User: The target is a DUF2750 domain-containing protein from Oceanospirillaceae: MRFTPYDEEYAAVPELRGAELLDYFLLRAFETEEVWSLREGKDWMIRDASEHRVMSLWPYKRYASDAALDIWQSGRPDAVALEYFLEDIIPELIADNILFDVMPRNGETGFLISPQKLASIFEGMMDAGEYRLDG

The starting binder is a nanobody, numbered sequentially rather than by an antibody scheme: DVQLVESGGGLVQPGGSLRLSCAASESISSINLLAWYRQGPGEQRELVAVIFSKGGTFYADSVKGRFTISRDNAKNMVYLLMSNLRPEDTAVYYCNRVYRGPWGQGTQVTVSS

In silico complex, binder last:
């Protein structure tokens, strides 16, 4: 199980756009079974982005660390297990009307997606047999 | 729904070349990400190469510079051109799309020393 991007992979990520960012996140998050974001103290970093409140998501620590060193210096990279993300974090964010910003990089917004839609995608993947959560 | 059928494997000597093919049962023009994986004897399946709909690619370090992934949307085909093959490239190779199952039967590549 790989927990860091390959060098060529890392170099190619800035070229990804739109739904490619989501697809890349899904590819690697299912492989690692963890999701990275930033904390402020004990809470997840939630940012204002125009008319939305957003939480950033990455499949690897390296991307979260890059973002913290670049423009979100108050943030500390931290991970949760994919199972916990799907079962506990997503439902809380639905209640708080927060969007995900998937794979922001080089100071640019990633792919914005609602927790409801992201959960629906994960559910569809589990039904297709690509991934199962052990309960 | 989408079936992906791998072909083109075989027995090859070290230093040789093969082109693997992946035929899709439906149009691939709307599929953002297609990938080749491989599974060697007693090993976990590992990612080998990725191609995005807009042409971006990346490779596992172990195959960088030797393997090339490509796609032909008009023919609904994905290819893996393998060159300078080594015994450690011996595996069953699979083609798949991200977050869609199931896996096909794969195509066996054997590099004999």
């Amino acid at each position: 199980m790989r927990f860091t991007p390959y060098d060529e992979e890392y170099a190619a990520v800035p070229e990804l756009r739109g739904a490619e960012l989501l697809d890349y996140f899904l590819l690697r998050a299912f492989e690692t079974e963890e999701v990275w974001s930033l904390r402020e103290g004990k809470d997840w970093m939630i940012r204002d982005a125009s008319e939305h409140r957003v939480m950033s998501l990455w499949p690897y620590k390296r991307y979260a660390s890059d973002a913290a060193l670049d423009i979100w210096q108050s943030g500390r990279p931290d991970a949760v297990a994919l199972e916990y993300f799907l079962e506990d974090i997503i439902p809380e964010l639905i209640a708080d009307n927060i969007l995900f910003d998937v794979m922001p990089r080089n100071g640019e917004t990633g792919f914005l997606i609602s927790p409801q839609k992201l959960a629906s995608i994960f559910e569809g993947m589990m039904d297709a047999g690509e991934y199962r959560l052990d309960g | 729904d989408v079936q992906l059928v791998e072909s083109g494997g075989g027995l090859v000597q070290p230093g040789g070349s093969l082109r693997l093919s992946c035929a899709a049962s439906e149009s691939i023009s709307s599929i953002n990400l297609l990938a080749w994986y491989r599974q060697g004897p007693g090993e976990q399946r590992e990612l080998v190469a990725v191609i995005f709909s807009k042409g971006g690619t990346f490779y596992a370090d172990s195959v960088k510079g030797r393997f090339t992934i490509s796609r032909d949307n008009a023919k609904n085909m994905v290819y893996l051109l393998m060159s300078n093959l080594r015994p450690e490239d011996t595996a069953v190779y699979y083609c798949n799309r991200v977050y869609r199952g199931p896996w096909g039967q794969g195509t066996q590549v054997t590099v004999s020393s």

Where is the site?

Model: It is mostly helical, with the target's acidic Glu20 and Asp23 beside hydrophobic Tyr24, Leu26 and Leu27, flanked by patches around Glu8 and Met125. Every structure here is computed and every verdict on binding is a prediction drawn from a modeled interface, with nothing measured.

User: What does the binder mutation Asn32Leu do?

Model: Asn32, in CDR1, hydrogen-bonds to target Asp23. The variant is a poorer predicted binder than the start. It has no reliable pose, plausibly because leucine cannot donate that bond.

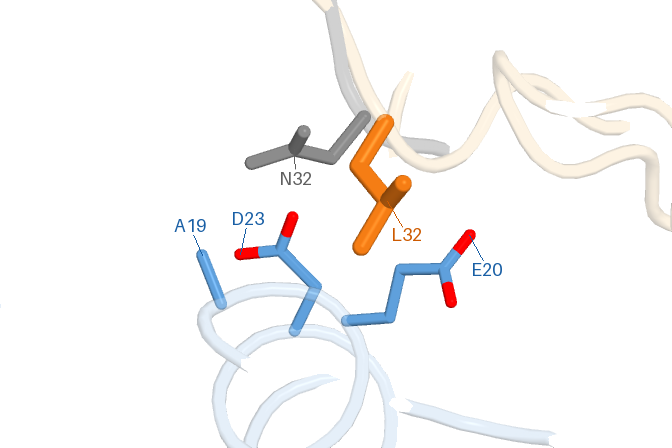
Asn32Leu overlaid on the earlier pose near target Glu20 and Asp23, with the old side chain gray, the new one orange and target residues blue. In every panel, a dashed line is a polar contact in that particular model; the discussion ignores those that don't recur across predictions.

User: What about Leu33Trp + Phe58Tyr + Tyr59Arg + Tyr99Lys?

Model: Leu33 in CDR1 touches target Asp23. In CDR2, Phe58 meets target Glu8, Glu9 and Tyr24, and Tyr59 meets Glu8. CDR3's Tyr99 lies against target Asp23, Leu26 and Met125. This set gives a poorer predicted binder than the start. Its placement is uncertain, and no single mutation can be blamed.

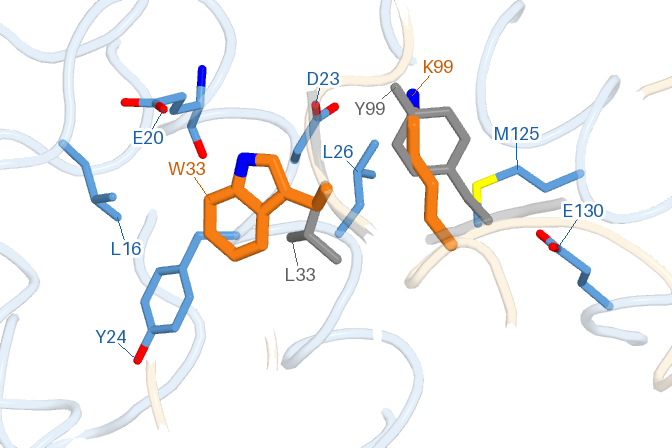
Tyr99Lys and Leu33Trp overlaid on the earlier pose, near target Asp23, Tyr24, Leu26 and Met125.

User: And Phe52Trp?

Model: Phe52, in CDR2, rests against target Leu16, Glu20 and Tyr24. Tryptophan makes a poorer predicted binder, so the start remains the incumbent. No dependable pose emerges; the larger ring may not fit.

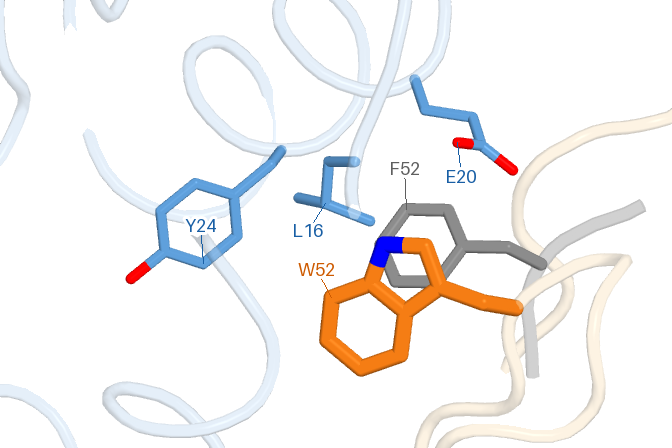
Phe52Trp beside target Leu16, Glu20 and Tyr24.

User: How does Tyr99Ile fare?

Model: It removes the ring touching target Asp23, Leu26 and Met125. The result is a far better predicted binder and becomes the incumbent. Ile99 keeps the Asp23 and Leu26 contacts, and the pose shifts: binder Asn32 now touches target Glu20, to which binder Ser53 hydrogen-bonds through backbone and side chain. In this loop context, the smaller residue may let the nanobody settle against Glu20.

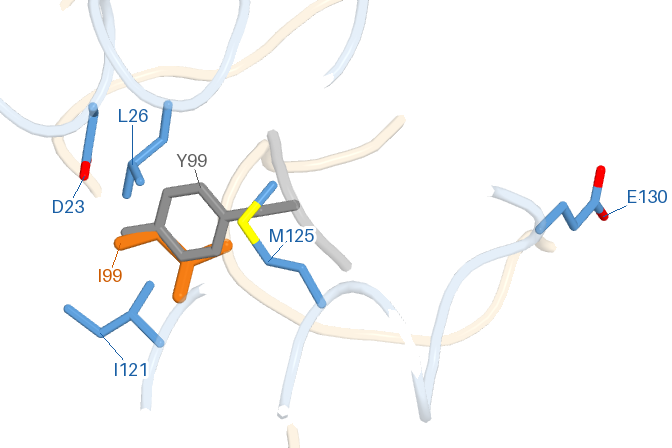
Tyr99Ile with target Asp23, Leu26 and Met125.

User: What comes of Lys54His + Phe58Trp + Ile99Tyr + Pro102Thr?

Model: Lys54, in CDR2, touches target Glu20 and bonds to it through the backbone. Phe58 contacts target Tyr6, Glu8, Glu9 and Tyr24, Ile99 meets target Asp23 and Leu26, and CDR3's Pro102 grazes target Ala128. Against the incumbent, this is a far poorer predicted binder, with no trustworthy pose. Undoing the previous round may contribute, but its effect is not isolated.

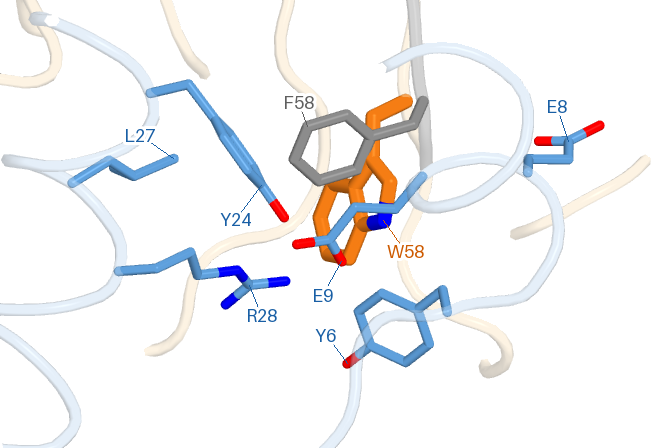
Phe58Trp overlaid on the earlier pose, among target Tyr6, Glu8, Glu9 and Tyr24.

User: What about Leu33Phe?

Model: Leu33 now sits against target Asp23 and Leu27. Phenylalanine yields a much poorer predicted binder. The variant cannot be placed reliably, and the ring may simply be too bulky here.

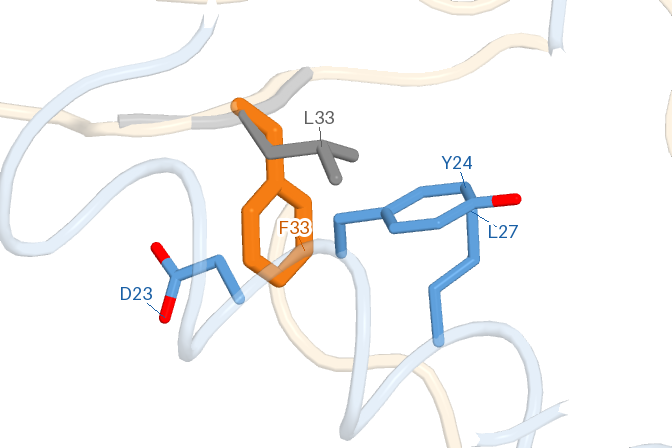
Leu33Phe overlaid on the earlier pose, beside target Asp23, Tyr24 and Leu27.

User: And Ser53Asn?

Model: Ser53, in CDR2, holds target Glu20 through backbone and hydroxyl. The mutant is a far poorer predicted binder and lacks a convincing pose. Asparagine can also donate hydrogen bonds, but its extra length probably spoils the geometry.

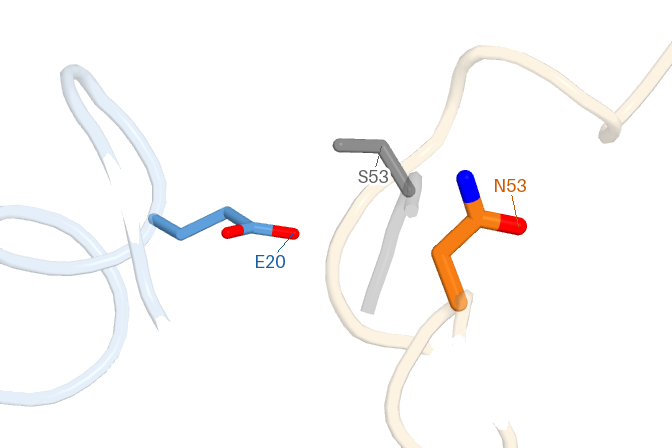
Ser53Asn next to target Glu20.

User: What does Val98Arg do?

Model: Val98, in CDR3, contacts target Asp23, Leu26 and Leu27. This round produces a poorer predicted binder. Arg98 finds no lasting partner. Binder Ile99 gains target Leu27, but binder Asn32 loses target Ala19 and binder Lys54 loses target Glu20. A long, charged chain seems ill suited to those leucines, despite the nearby acid.

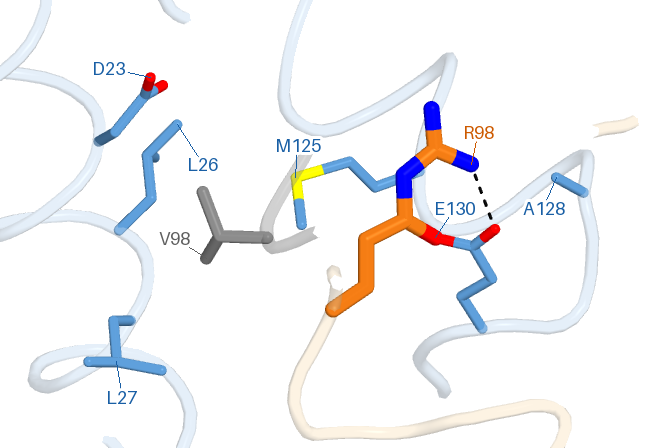
Val98Arg with target Asp23, Leu26 and Leu27.

User: How about Asn32Ser + Leu33Val + Val50Gly + Val98Leu?

Model: Asn32 touches target Ala19 and Glu20 and bonds to Asp23. Leu33 and Val98 share target Asp23 and Leu27, Val98 also reaches Leu26, and CDR2's Val50 skims target Leu27. Together the mutations make a far poorer predicted binder. Ser32 and Val33 only brush target Asp23, while Gly50 and Leu98 hold no stable contact. Binder Phe58 and Ile99 gain target Leu27, but target Glu20 loses its packing with binder Phe52 and its backbone bonds from Ser53 and Lys54. Shortening several side chains may leave CDR2 poorly supported.

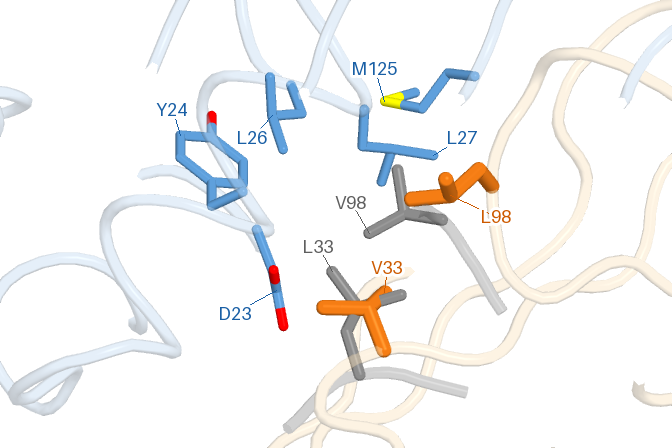
Val98Leu and Leu33Val near target Asp23, Tyr24, Leu26 and Leu27.

User: And Leu33Ile?

Model: This swaps the leucine on target Asp23 and Leu27 for its isomer. A much poorer predicted binder results. Ile33 touches target Asp23 and Tyr24, and the pose shifts. Binder Ser53 and Lys54 lose their backbone bonds to target Glu20, and binder Val98 loses target Leu26. Branching nearer the backbone apparently matters, even at equal size.

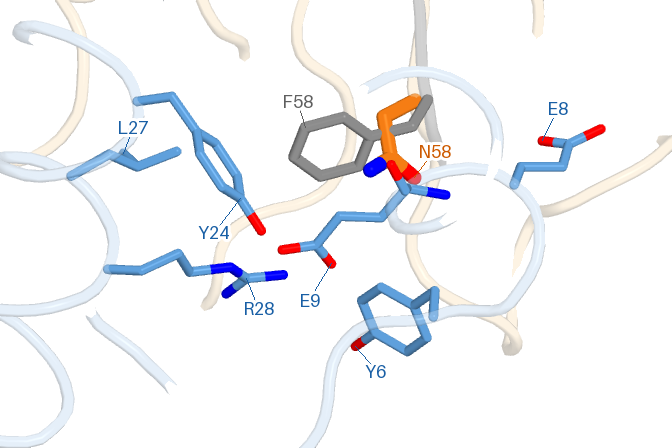
Phe58Asn overlaid on the earlier pose, among target Tyr6, Glu8, Glu9 and Tyr24.

User: Phe58Asn comes just before Leu33Ile in the order of rounds, on the same incumbent. What does it do?

Model: Phe58 spans target Tyr6, Glu8, Glu9 and Tyr24. With asparagine, the design is a far poorer predicted binder and has no reliable pose. A small amide probably cannot replace the ring's broad packing. Neither this mutation nor Leu33Ile is kept.

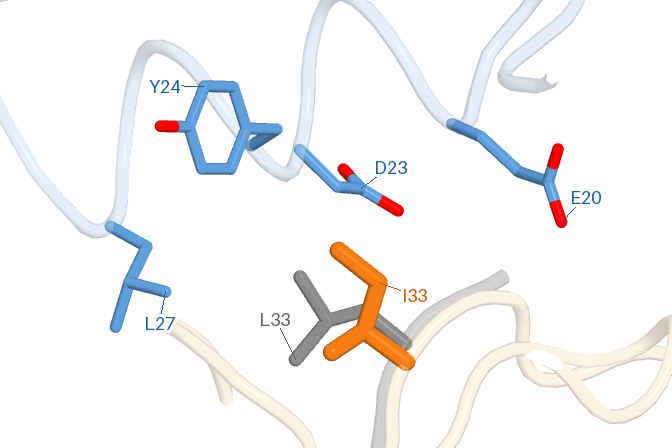
Leu33Ile beside target Glu20, Asp23, Tyr24 and Leu27.

User: What about Lys54Ser + Val98Gly + Arg100Tyr + Gly101Ser?

Model: Lys54 has its backbone bond and packing with target Glu20, and Val98 covers target Asp23, Leu26 and Leu27. Further along CDR3, Arg100 has no stable contact and Gly101 grazes target Ala128. The combination is a better predicted binder and takes over as incumbent. Ser54 bonds to target Glu20 through both backbone and hydroxyl, and Tyr100 lies against target Asp23 and hydrogen-bonds to it. Gly98 only skims target Leu27, Ser101 brushes target Ala128, and binder Ile99 gains target Met125. The added bonds plausibly help, with glycine perhaps making room, though no mutation is tested alone.

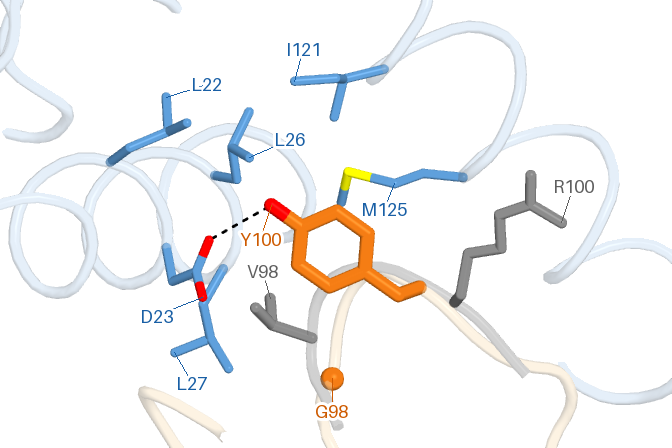
Arg100Tyr and Val98Gly with target Asp23, Leu26, Leu27 and Ile121.

User: What does Ile99Tyr do in this setting?

Model: Ile99 now touches target Asp23, Leu26, Leu27 and Met125. Restoring tyrosine gives a better predicted binder, which is carried forward. The ring lies against target Leu27, Phe30, Glu31 and Met125 and hydrogen-bonds to Glu31. The remodeled CDR3 seems to steer it to a different patch, which would explain why the earlier preference reverses.

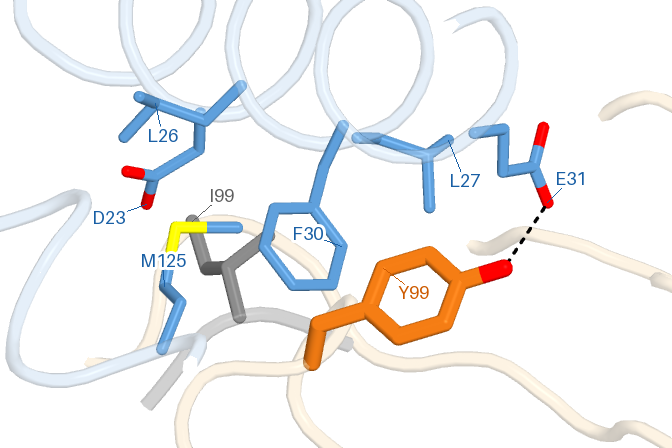
Ile99Tyr with target Leu27, Phe30, Glu31 and Met125.

User: And Leu33Phe + Ser54Arg + Tyr100Leu + Ser101Ala?

Model: Leu33 meets target Asp23 and Leu27, and Ser54 bonds to target Glu20. Tyr100 bonds to target Asp23 and touches Leu26 and Ile121, while Ser101 skims target Ala128. This variant is a far poorer predicted binder, without a dependable pose. Leu33Phe is already unfavorable alone in an earlier round, and removing the hydroxyls that bond to the acids may add to the cost.

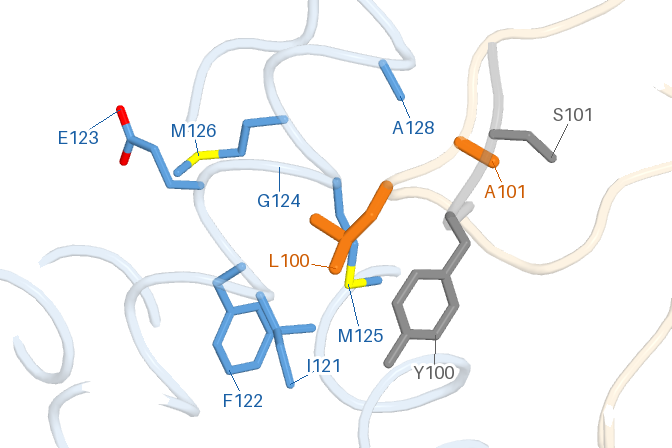
Tyr100Leu and Ser101Ala overlaid on the earlier pose, near target Ile121, Met125 and Ala128.

User: How does Ser101Leu fare?

Model: Ser101 makes only glancing contact with target Ala128. Leucine makes a better predicted binder, the new incumbent. Its contact with Ala128 is just as faint, so the contacts do not explain the gain.

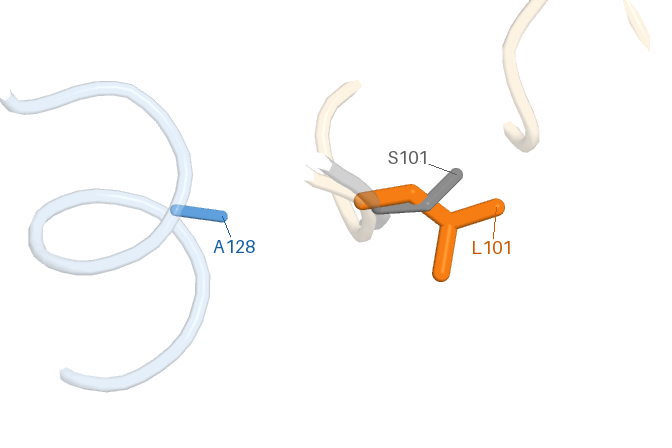
Ser101Leu beside target Ala128.

User: What comes of Ser54Arg + Tyr99Trp + Leu101Phe + Pro102Gly?

Model: Ser54 bonds to target Glu20, and Tyr99 touches target Leu27 and Phe30 while bonding to Glu31. Leu101 grazes target Ala128, on which binder Pro102 rests. The outcome is a much poorer predicted binder. Arg54 keeps the backbone bond to target Glu20, adds a salt bridge to it and bonds to target Glu15's backbone, but presses against the like-charged target Arg17. Trp99 meets target Phe30 and Met125 without the Glu31 bond, Phe101 brushes target Glu130, and Gly102 has no lasting contact. Binder Tyr100 loses target Asp23, and binder Phe58 loses target Arg28. These losses and the repulsion probably outweigh the salt bridge.

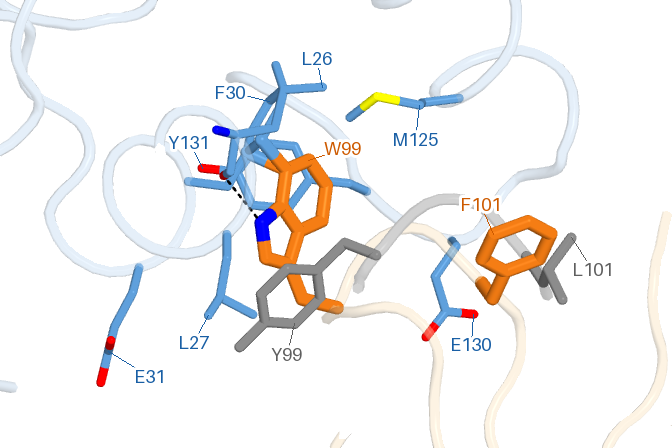
Tyr99Trp and Leu101Phe near target Phe30, Glu31, Met125 and Glu130.

User: Which design is best overall?

Model: The incumbent from the Ser101Leu round is best, a far better predicted binder than the start. Its net changes are Lys54Ser + Val98Gly + Arg100Tyr + Gly101Leu, and its sequence is: DVQLVESGGGLVQPGGSLRLSCAASESISSINLLAWYRQGPGEQRELVAVIFSSGGTFYADSVKGRFTISRDNAKNMVYLLMSNLRPEDTAVYYCNRGYYLPWGQGTQVTVSS

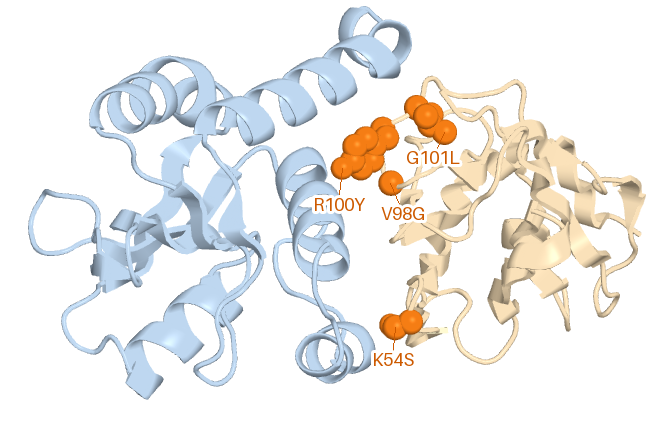
The final complex, with the target pale blue, the binder pale orange and side chains that differ from the start as orange spheres.

User: What does this target want from a binder?

Model: The predictions favor neutral hydrogen-bond donors facing its acids: binder Ser53 and Ser54 at target Glu20, binder Asn32 and Tyr100 at target Asp23, and binder Tyr99 at target Glu31. Tyrosine at 99 is preferred only in the remodeled design with Gly98 and Tyr100; isoleucine suits the original loop. They also favor closely fitted hydrophobic packing from binder Leu33, Phe52 and Phe58 around target Tyr24 and Leu27, with binder Pro102 on target Ala128 and, for unclear reasons, leucine at 101.

On the binder, they disfavor leucine at 32, reshaping Leu33, enlarging Phe52 or Ser53, and replacing Phe58's ring with a small amide. Acidic as the site is, every variant that introduces arginine or lysine is a poorer predicted binder, although only Val98Arg tests that alone.